# Substitutions in a nanobody designed against a UPF0291 protein

The target was the UPF0291 protein HMPREF9443_00084 from Negativicutes. The site comprised a helical surface of hydrophobic and polar side chains and the loop that follows it. All structures and outcomes reported here were computed rather than measured, and remain plausible but untested.

Target sequence: MEINAMINRINALAKKKKTSGLTPEELAEQKELYKEYLANIRSQLKAQLDNIEVVDEQPDKKQLH

Starting nanobody: EVQLVESGGGLVQPGGSLRLSCAASGFTSDHDYLSWVRQAPGKGLEWVATITRLLGLTDYVDSVKGRFTISRDNAKKSLYLQMNSLRAEDTAVYYCARGSLDPSVKNYRGQGTLVTVSS

Co-folded model of the target and the binder:
């Protein structure tokens, strides 16, 4: 599922849960959406760990030894 | 503006506990998440735990499940990692990191805080 569509559906189910509750089918969908959402984040993190920029580190680049 | 500043590292005995903190700003979109990553001496970065902006969902690497807890205080703009039952293998520099599923958003980490688990 595309990420924006997934976020929109997660938000819609969260709103419905607060107002009228979820059916058993909607609860199962919610569980799968959370799992898929977290899996996307894990995959992105593993791919990007070597490219994370350090906040406020540029002035120290001269101290290589 | 993104700000990530870690604190709370130190020397602790095996079986001990520490609580790490991170002052974390710039965390505003449902695409955004905060993570703890760590680097043991001579090793690469390893992901440890994540908490999402959307609904505060949490996820952990298997080796820390049941021992570490990630949490967030939105009012204080703070991220925490409660580390219990610490082992020598947990020795590392711990970084808080900010990422996003929005590809236009850059990923960032702080300067890190050292955790040493040793007798």
């Amino acid at each position: 599922m595309e990420i924006n569509a997934m976020i929109n559906r997660i938000n819609a189910l969260a709103k419905k849960k607060k107002t009228s509750g979820l059916t058993p089918e909607e609860l199962a969908e919610q569980k799968e959406l959370y799992k898929e959402y977290l899996a996307n984040i894990r995959s992105q993190l593993k791919a990007q760990l070597d490219n994370i920029e350090v906040v406020d580190e540029q002035p120290d680049k001269k101290q290589l030894h | 503006e993104v700000q990530l500043v870690e604190s709370g590292g130190g020397l602790v005995q095996p079986g001990g506990s520490l609580r790490l903190s991170c002052a974390a700003s710039g965390f505003t979109s449902d695409h955004d998440y905060l993570s703890w990553v760590r680097q043991a001496p001579g090793k690469g970065l390893e992901w440890v735990a994540t908490i999402t902006r959307l609904l505060g969902l949490t996820d952990y690497v298997d080796s820390v499940k049941g021992r570490f807890t990630i949490s967030r205080d939105n009012a204080k703009k703070s991220l925490y990692l409660q580390m219990n039952s610490l082992r020598a293998e947990d020795t590392a520099v711990y970084y808080c990191a900010r990422g996003s599923l929005d590809p236009s958003v850059k990923n960032y980490r702080g300067q890190g805080t050292l955790v040493t688990v040793s007798s």

Residues were numbered sequentially along each chain, without an antibody scheme. Initially, the binder's CDR1 loop lay against the target's N-terminal helix, CDR2 covered target Tyr34 through Arg42, and CDR3 reached target Gln44 and Gln48. Framework residues met target Arg42, Leu45 and the loop. All substitutions were in the binder, and each mutant was compared with its parent, the best design at that point.

## 1. Positions 57, 59, 106 and 107

Leu57 to Arg, Asp59 to Gln, Lys106 to Asn and Asn107 to Leu together ranked far lower. No reliable complex was predicted. In the parent, Leu57 had rested against target Tyr34, Tyr37 and Leu38, and Asp59 had formed a salt bridge with target Arg42. Removing that acid while placing a positive charge on a hydrophobic patch may have been costly.

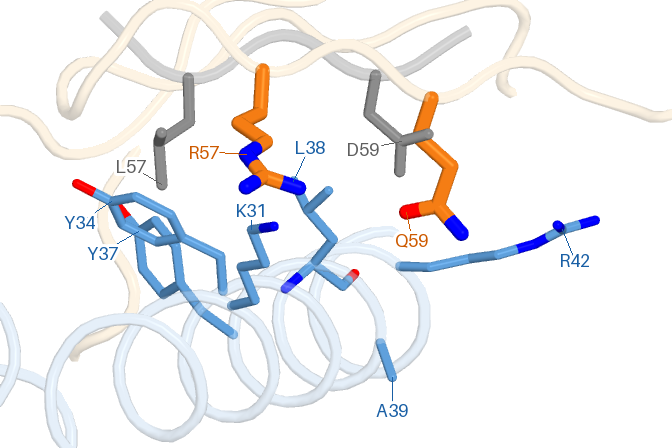
Leu57 to Arg and Asp59 to Gln, with old side chains gray, new ones orange, and target residues including Tyr34, Leu38 and Arg42 blue. Throughout, dashed lines are the polar contacts of just the one model drawn; only those that persist from model to model count as bonds in the text.

## 2. Positions 54 and 55

Leu54 to Val with Leu55 to Gly was computed to be unfavorable. Val54 retained contact with target Ile10 and Tyr37 and added Ile7, while Gly55 gave up most of the packing against target Tyr34. The effects of the two smaller residues could not be separated.

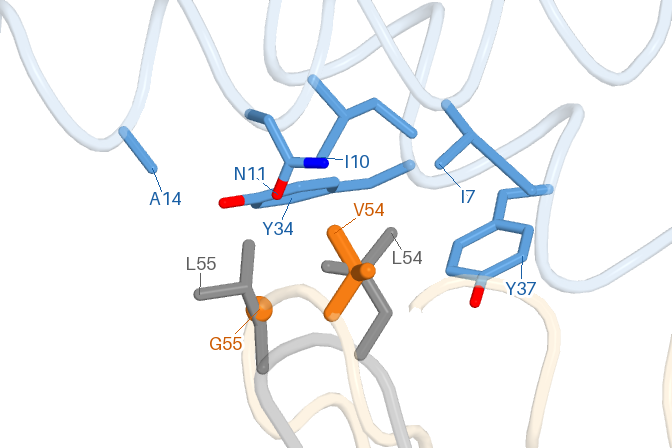
Leu54 to Val and Leu55 to Gly beside target Ile7, Ile10, Tyr34 and Tyr37.

## 3. Positions 33 and 52

The mutant carrying Tyr33 to Gln and Thr52 to Asn ranked far lower and could not be placed with confidence. Tyr33 had covered target Ile41 and Leu45 and hydrogen-bonded to Gln44, while Thr52 had touched target Tyr37. Polar amides were probably poor partners for this largely hydrophobic surface.

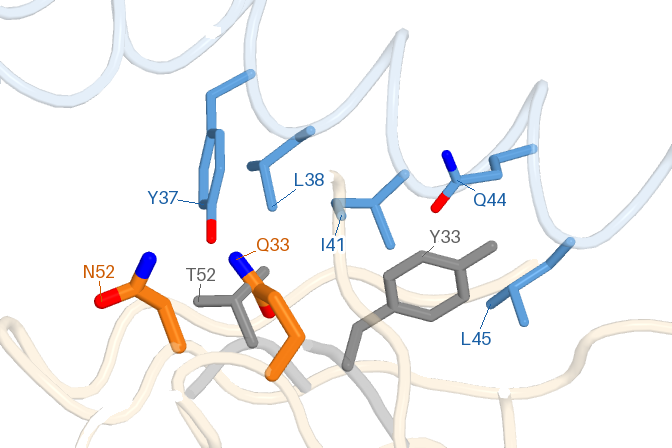
Tyr33 to Gln and Thr52 to Asn near target Tyr37, Ile41, Gln44 and Leu45.

## 4. Positions 30 and 50

Combining Asp30 to Ser with Thr50 to Tyr gave a lower rank. Tyr50 filled space against target Leu38, Ile41 and Leu45 and hydrogen-bonded to the Leu38 backbone. However, position 30 lost its hydrogen bond to target Asn11, and binder Asp59 no longer lay against target Leu38. These losses may have outweighed the added packing.

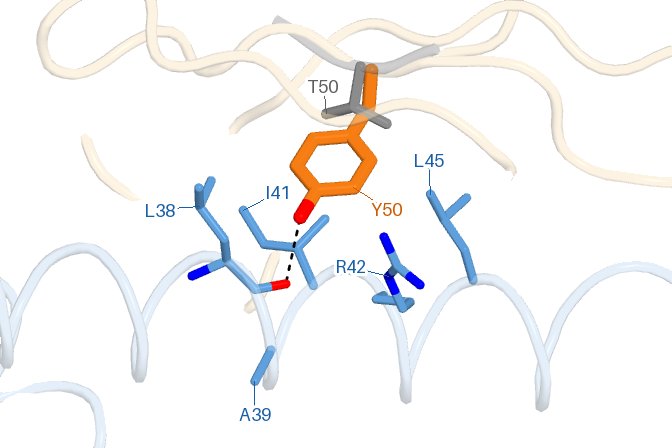
Thr50 to Tyr with target Leu38, Ile41 and Leu45.

## 5. Positions 33, 50, 57 and 101

Tyr33 to Leu, Thr50 to Ser, Leu57 to Phe and Leu101 to Val were computed to be strongly unfavorable as a set. The binding mode became uncertain. Tyr33 and Leu101 had both covered target Ile41, with Leu101 also reaching target Ile3, Tyr37 and Asn40, so shortening both may have left this area underfilled.

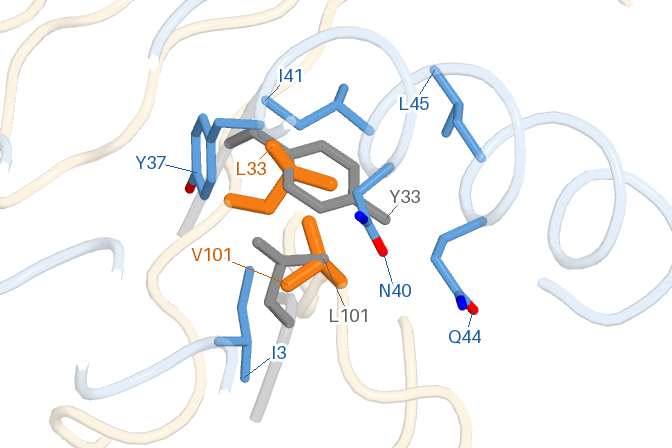
Leu101 to Val and Tyr33 to Leu around target Ile3, Tyr37, Ile41 and Leu45.

## 6. Positions 100 and 108

Ser100 to Lys with Tyr108 to Lys left the rank essentially unchanged. Position 100 kept its hydrogen bond to target Gln44, which used the binder's backbone. Lys108 gained contact with target Glu53 and Val55, but without evident net benefit, and the starting design remained the parent.

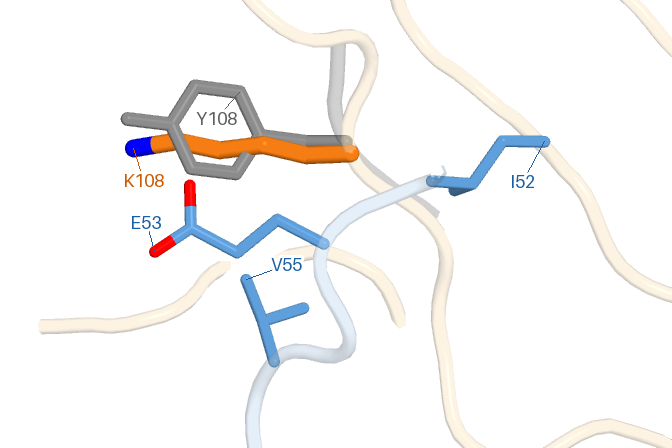
Tyr108 to Lys beside target Ile52, Glu53 and Val55.

## 7. Positions 30, 31, 99 and 108

With Asp30 to Arg, His31 to Tyr, Gly99 to Tyr and Tyr108 to Val, the mutant ranked higher and became the parent. Where Gly99 had made no stable contact, Tyr99 lay against target Leu45, Gln48, Leu49 and Ile52 and hydrogen-bonded to the Leu49 backbone. Val108 reached target Val55.

Arg30 exchanged hydrogen bonds to target Asn11 and Tyr37 for one to Asn8 and packing against Ile7. Tyr31 preserved the histidine's contacts with target Asn4 and Ile7. Filling the junction of helix and loop with Tyr99 was a plausible source of the gain, although no substitution was isolated.

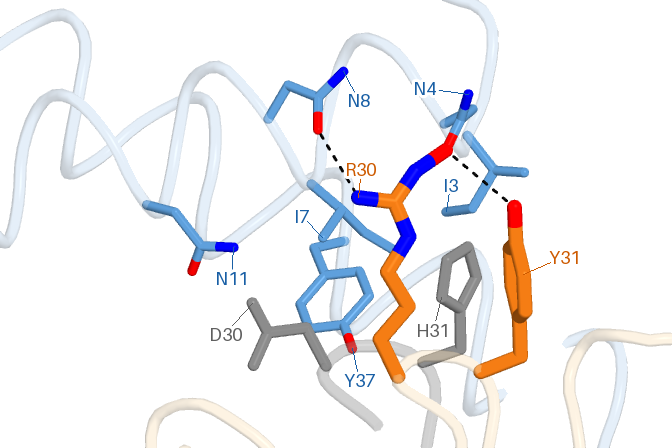
Asp30 to Arg and His31 to Tyr near target Asn4, Ile7, Asn8 and Asn11.

## 8. Positions 54 and 100

Leu54 to Lys plus Ser100 to Gly ranked far below the new parent. Position 54 only grazed the target before and after. Gly100 lost the backbone hydrogen bond to target Gln44, possibly because glycine loosened CDR3. Elsewhere, binder Arg30 disengaged from target Ile7 and Asn8, suggesting a wider shift.

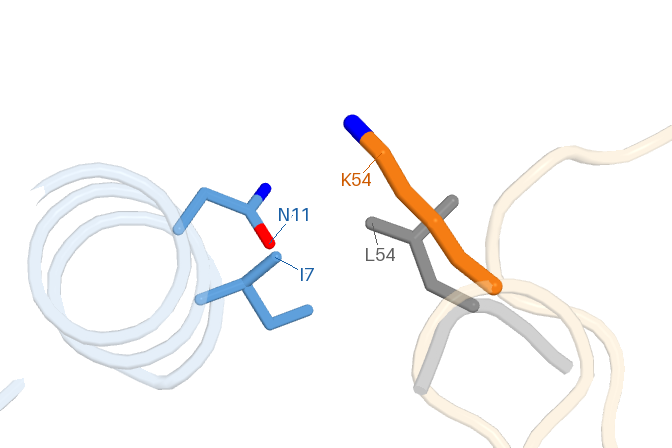
Leu54 to Lys with target Ile7 and Asn11.

## 9. Positions 55, 59, 99 and 101

The combination of Leu55 to Ile, Asp59 to Trp, Tyr99 to Phe and Leu101 to Tyr was computed to be highly unfavorable. It yielded no dependable structure of the complex. The substitutions removed both the charge paired with target Arg42 and the hydroxyl bonded to target Leu49, either of which could have contributed.

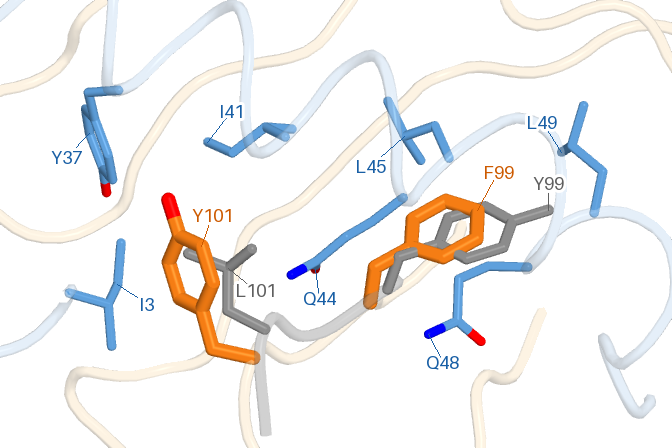
Leu101 to Tyr and Tyr99 to Phe among target Tyr37, Ile41, Leu45 and Leu49.

## 10. Positions 54 and 99

Leu54 to Ile together with Tyr99 to Asn ranked lower. Ile54 settled against target Ile7, but Asn99 only brushed target Gln44, Leu45 and Ile52 and made no bond to Leu49. Asparagine was probably too short to fill the space the tyrosine had occupied.

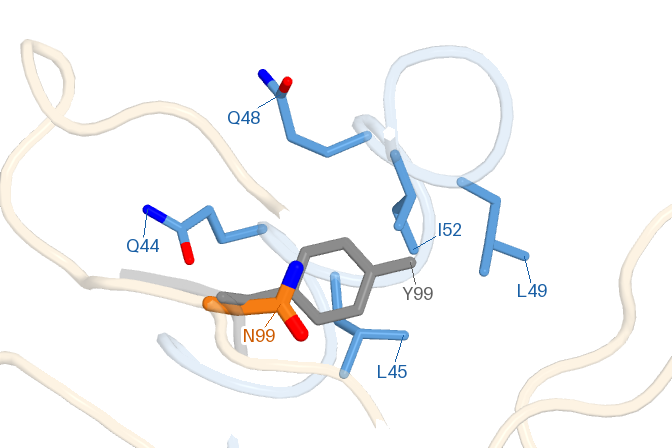
Tyr99 to Asn near target Leu45, Gln48, Leu49 and Ile52.

## 11. Positions 99 and 108

Pairing Tyr99 to Phe with Val108 to Tyr was computed to be unfavorable. Phe99 still met target Leu45, Gln48 and Ile52, but lost both the packing and the hydrogen bond at Leu49. Tyr108 kept contact with target Val55 and added Glu53. The pattern suggested that the hydroxyl at position 99 mattered, though position 108 could have shared the cost.

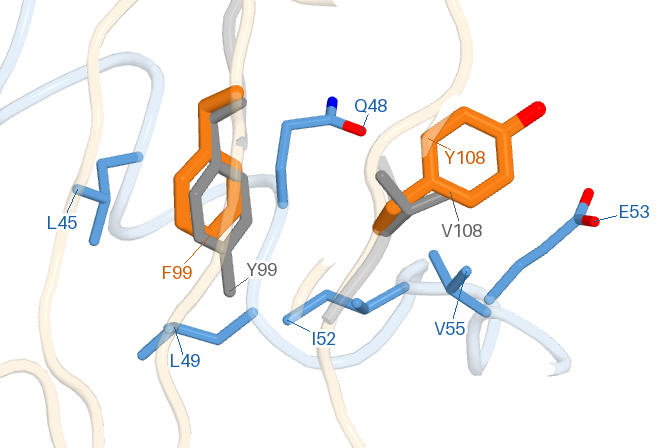
Tyr99 to Phe and Val108 to Tyr along target Leu49, Ile52, Glu53 and Val55.

## 12. Positions 54 and 100

The mutant with Leu54 to Thr and Ser100 to Lys ranked much lower. Thr54 remained marginal, Lys100 lost the backbone hydrogen bond to target Gln44, and neighboring Tyr99 separated from target Leu49. Since Lys100 had been tolerated in mutant 6, the penalty may have depended on Tyr99 being present or arisen from Thr54.

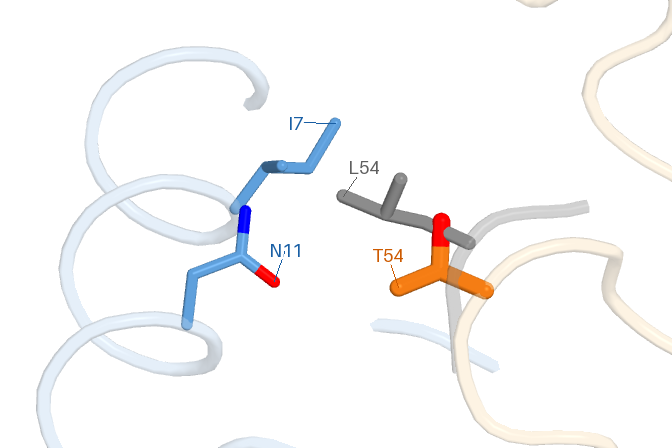
Leu54 to Thr beside target Ile7 and Asn11.

## 13. Positions 30 and 59

Arg30 to Gln with Asp59 to Gln was computed to be strongly unfavorable, and no trustworthy complex emerged. Arg30 had contacted target Ile7 and Asn8, and neutral Gln59 could not reproduce the salt bridge to target Arg42. Mutants 1 and 9 had also replaced Asp59 with the same result, implicating that charge pair without isolating it.

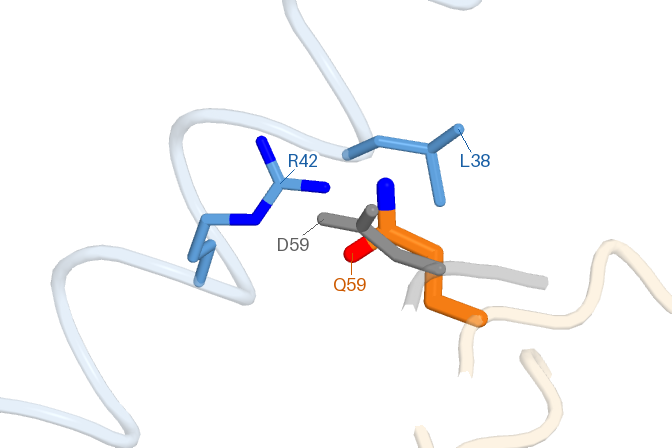
Asp59 to Gln with target Leu38 and Arg42.

## 14. Positions 31, 33, 100 and 101

Tyr31 to Ser, Tyr33 to Met, Ser100 to Tyr and Leu101 to Tyr jointly ranked far lower. Ser31 lost contact with target Asn4 and Ile7, Met33 retained only target Ile41, and Tyr100 lost the bond to target Gln44. Tyr101 added hydrogen bonds to target Tyr37 and Gln44, which apparently could not compensate for the losses across CDR1.

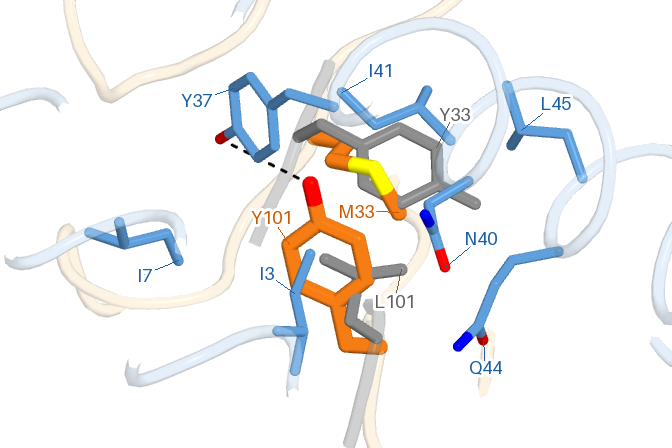
Leu101 to Tyr and Tyr33 to Met near target Tyr37, Ile41, Gln44 and Leu45.

## 15. Positions 30, 31, 33 and 108

Introducing Arg30 to Tyr, Tyr31 to Trp, Tyr33 to Arg and Val108 to Ile lowered the rank sharply. Neither new aromatic residue held a stable contact with the target. Arg33 touched target Ile41 but no longer Gln44 or Leu45, whereas Ile108 stayed on target Val55. The penalty therefore probably originated in CDR1.

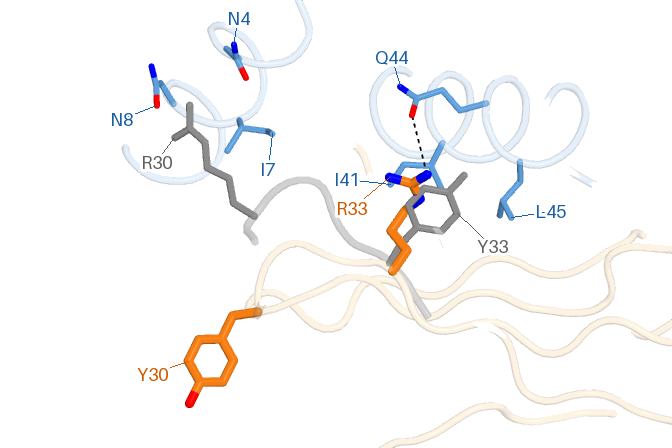
Tyr33 to Arg and Arg30 to Tyr with target Ile7, Asn8, Ile41 and Leu45.

## 16. Positions 33 and 106

Tyr33 to Phe with Lys106 to Arg was computed to be favorable, and both were carried forward. Phe33 still covered target Ile41 and Leu45 and now lay against Gln44 instead of hydrogen-bonding to it. Arg106 preserved the salt bridge that lysine had made with target Glu53. Set beside the mutants with Gln, Leu, Met and Arg at position 33, this suggested that the ring mattered there and the hydroxyl was dispensable.

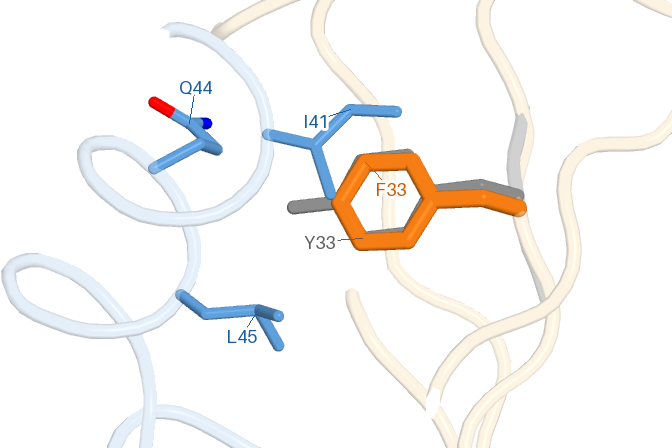
Tyr33 to Phe beside target Ile41, Gln44 and Leu45.

## 17. Positions 53 and 55

Arg53 to Gln combined with Leu55 to Gly ranked higher, giving a new parent. Both new residues made only glancing contact, and the packing of Leu55 against target Ile10 and Tyr34 was lost. Nearby, however, the Leu54 backbone gained a hydrogen bond to target Tyr37, and Leu57 traded target Tyr37 for Leu38. Glycine may have let CDR2 resettle. Because Gly55 also occurred in the lower-ranked mutant 2, any benefit probably depended on the surrounding sequence.

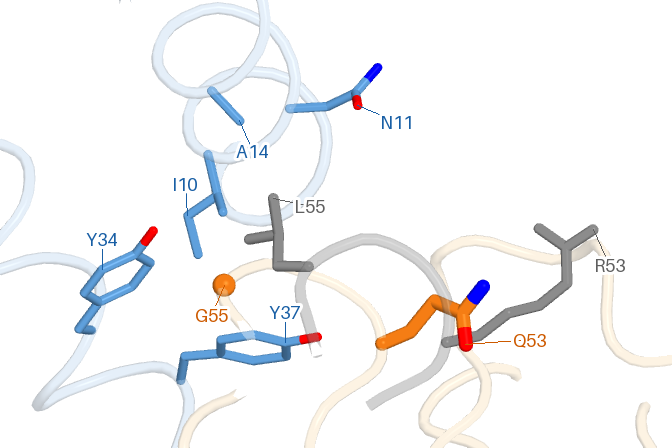
Leu55 to Gly and Arg53 to Gln near target Ile10, Tyr34 and Tyr37.

## 18. Positions 53 and 107

Gln53 to Ser with Asn107 to Ser ranked lower and was not retained. Position 53 stayed at the edge of target Tyr37. Ser107 kept its contact with target Ile52 and its backbone pairing with Glu53, but lost the hydrogen bond to the target's Asn51 backbone, probably because serine has a shorter reach.

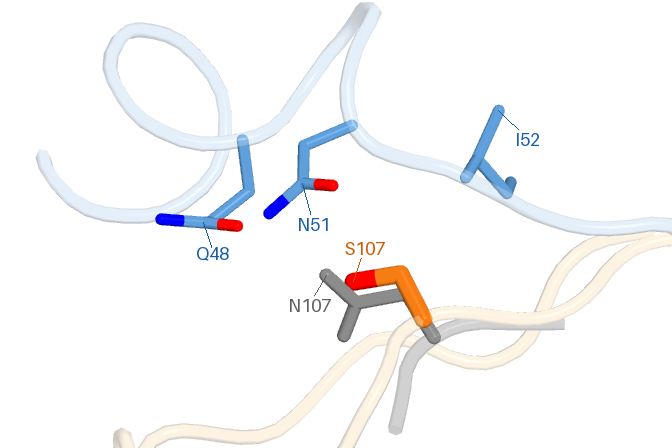
Asn107 to Ser with target Gln48, Asn51 and Ile52.

## The resulting design

Mutant 17 was the best overall and ranked far higher than the starting nanobody, with a confidently predicted interface. It carried Asp30 to Arg, His31 to Tyr, Tyr33 to Phe, Arg53 to Gln, Leu55 to Gly, Gly99 to Tyr, Lys106 to Arg and Tyr108 to Val.

Final sequence: EVQLVESGGGLVQPGGSLRLSCAASGFTSRYDFLSWVRQAPGKGLEWVATITQLGGLTDYVDSVKGRFTISRDNAKKSLYLQMNSLRAEDTAVYYCARYSLDPSVRNVRGQGTLVTVSS

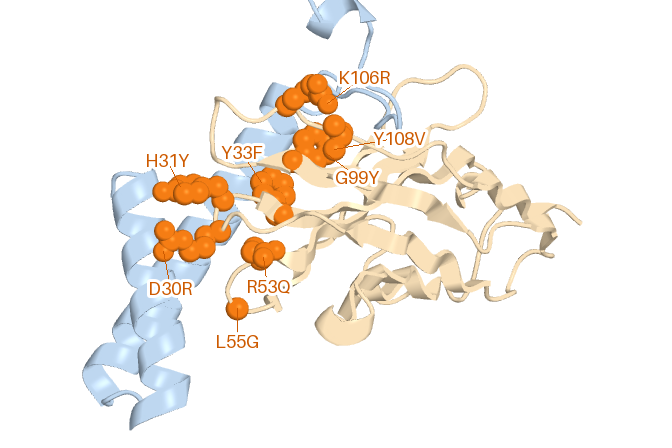
The final complex, with the target pale blue, the binder pale orange and side chains that differ from the start shown as orange spheres.

## What the predictions favored

Because substitutions were always made in groups, preferences at single positions remained inferences. At the center, the predictions favored hydrophobic cover of target Ile41 and Leu45 by binder Phe33, Trp47 and Leu101, beside an acidic Asp59 paired with target Arg42. Phenylalanine sufficed at position 33, whereas position 99 favored tyrosine, whose hydroxyl reached the backbone of target Leu49.

Against the target's N-terminal helix, the best design used Arg30, Tyr31 and Leu54, with glycine accommodated at position 55. Along the target's loop, it used a basic residue at 106 for Glu53, asparagine at 107 for the Asn51 backbone and a compact hydrophobic residue at 108 for Val55, supported by backbone pairing from binder Asn107 and Arg109.

The predictions disfavored mutants that removed the charge at binder position 59, the ring at 33 or the tyrosine at 99, as well as those that replaced Leu54 or lost the backbone bond from position 100 to target Gln44. Extra contacts from bulkier side chains did not make up for such losses.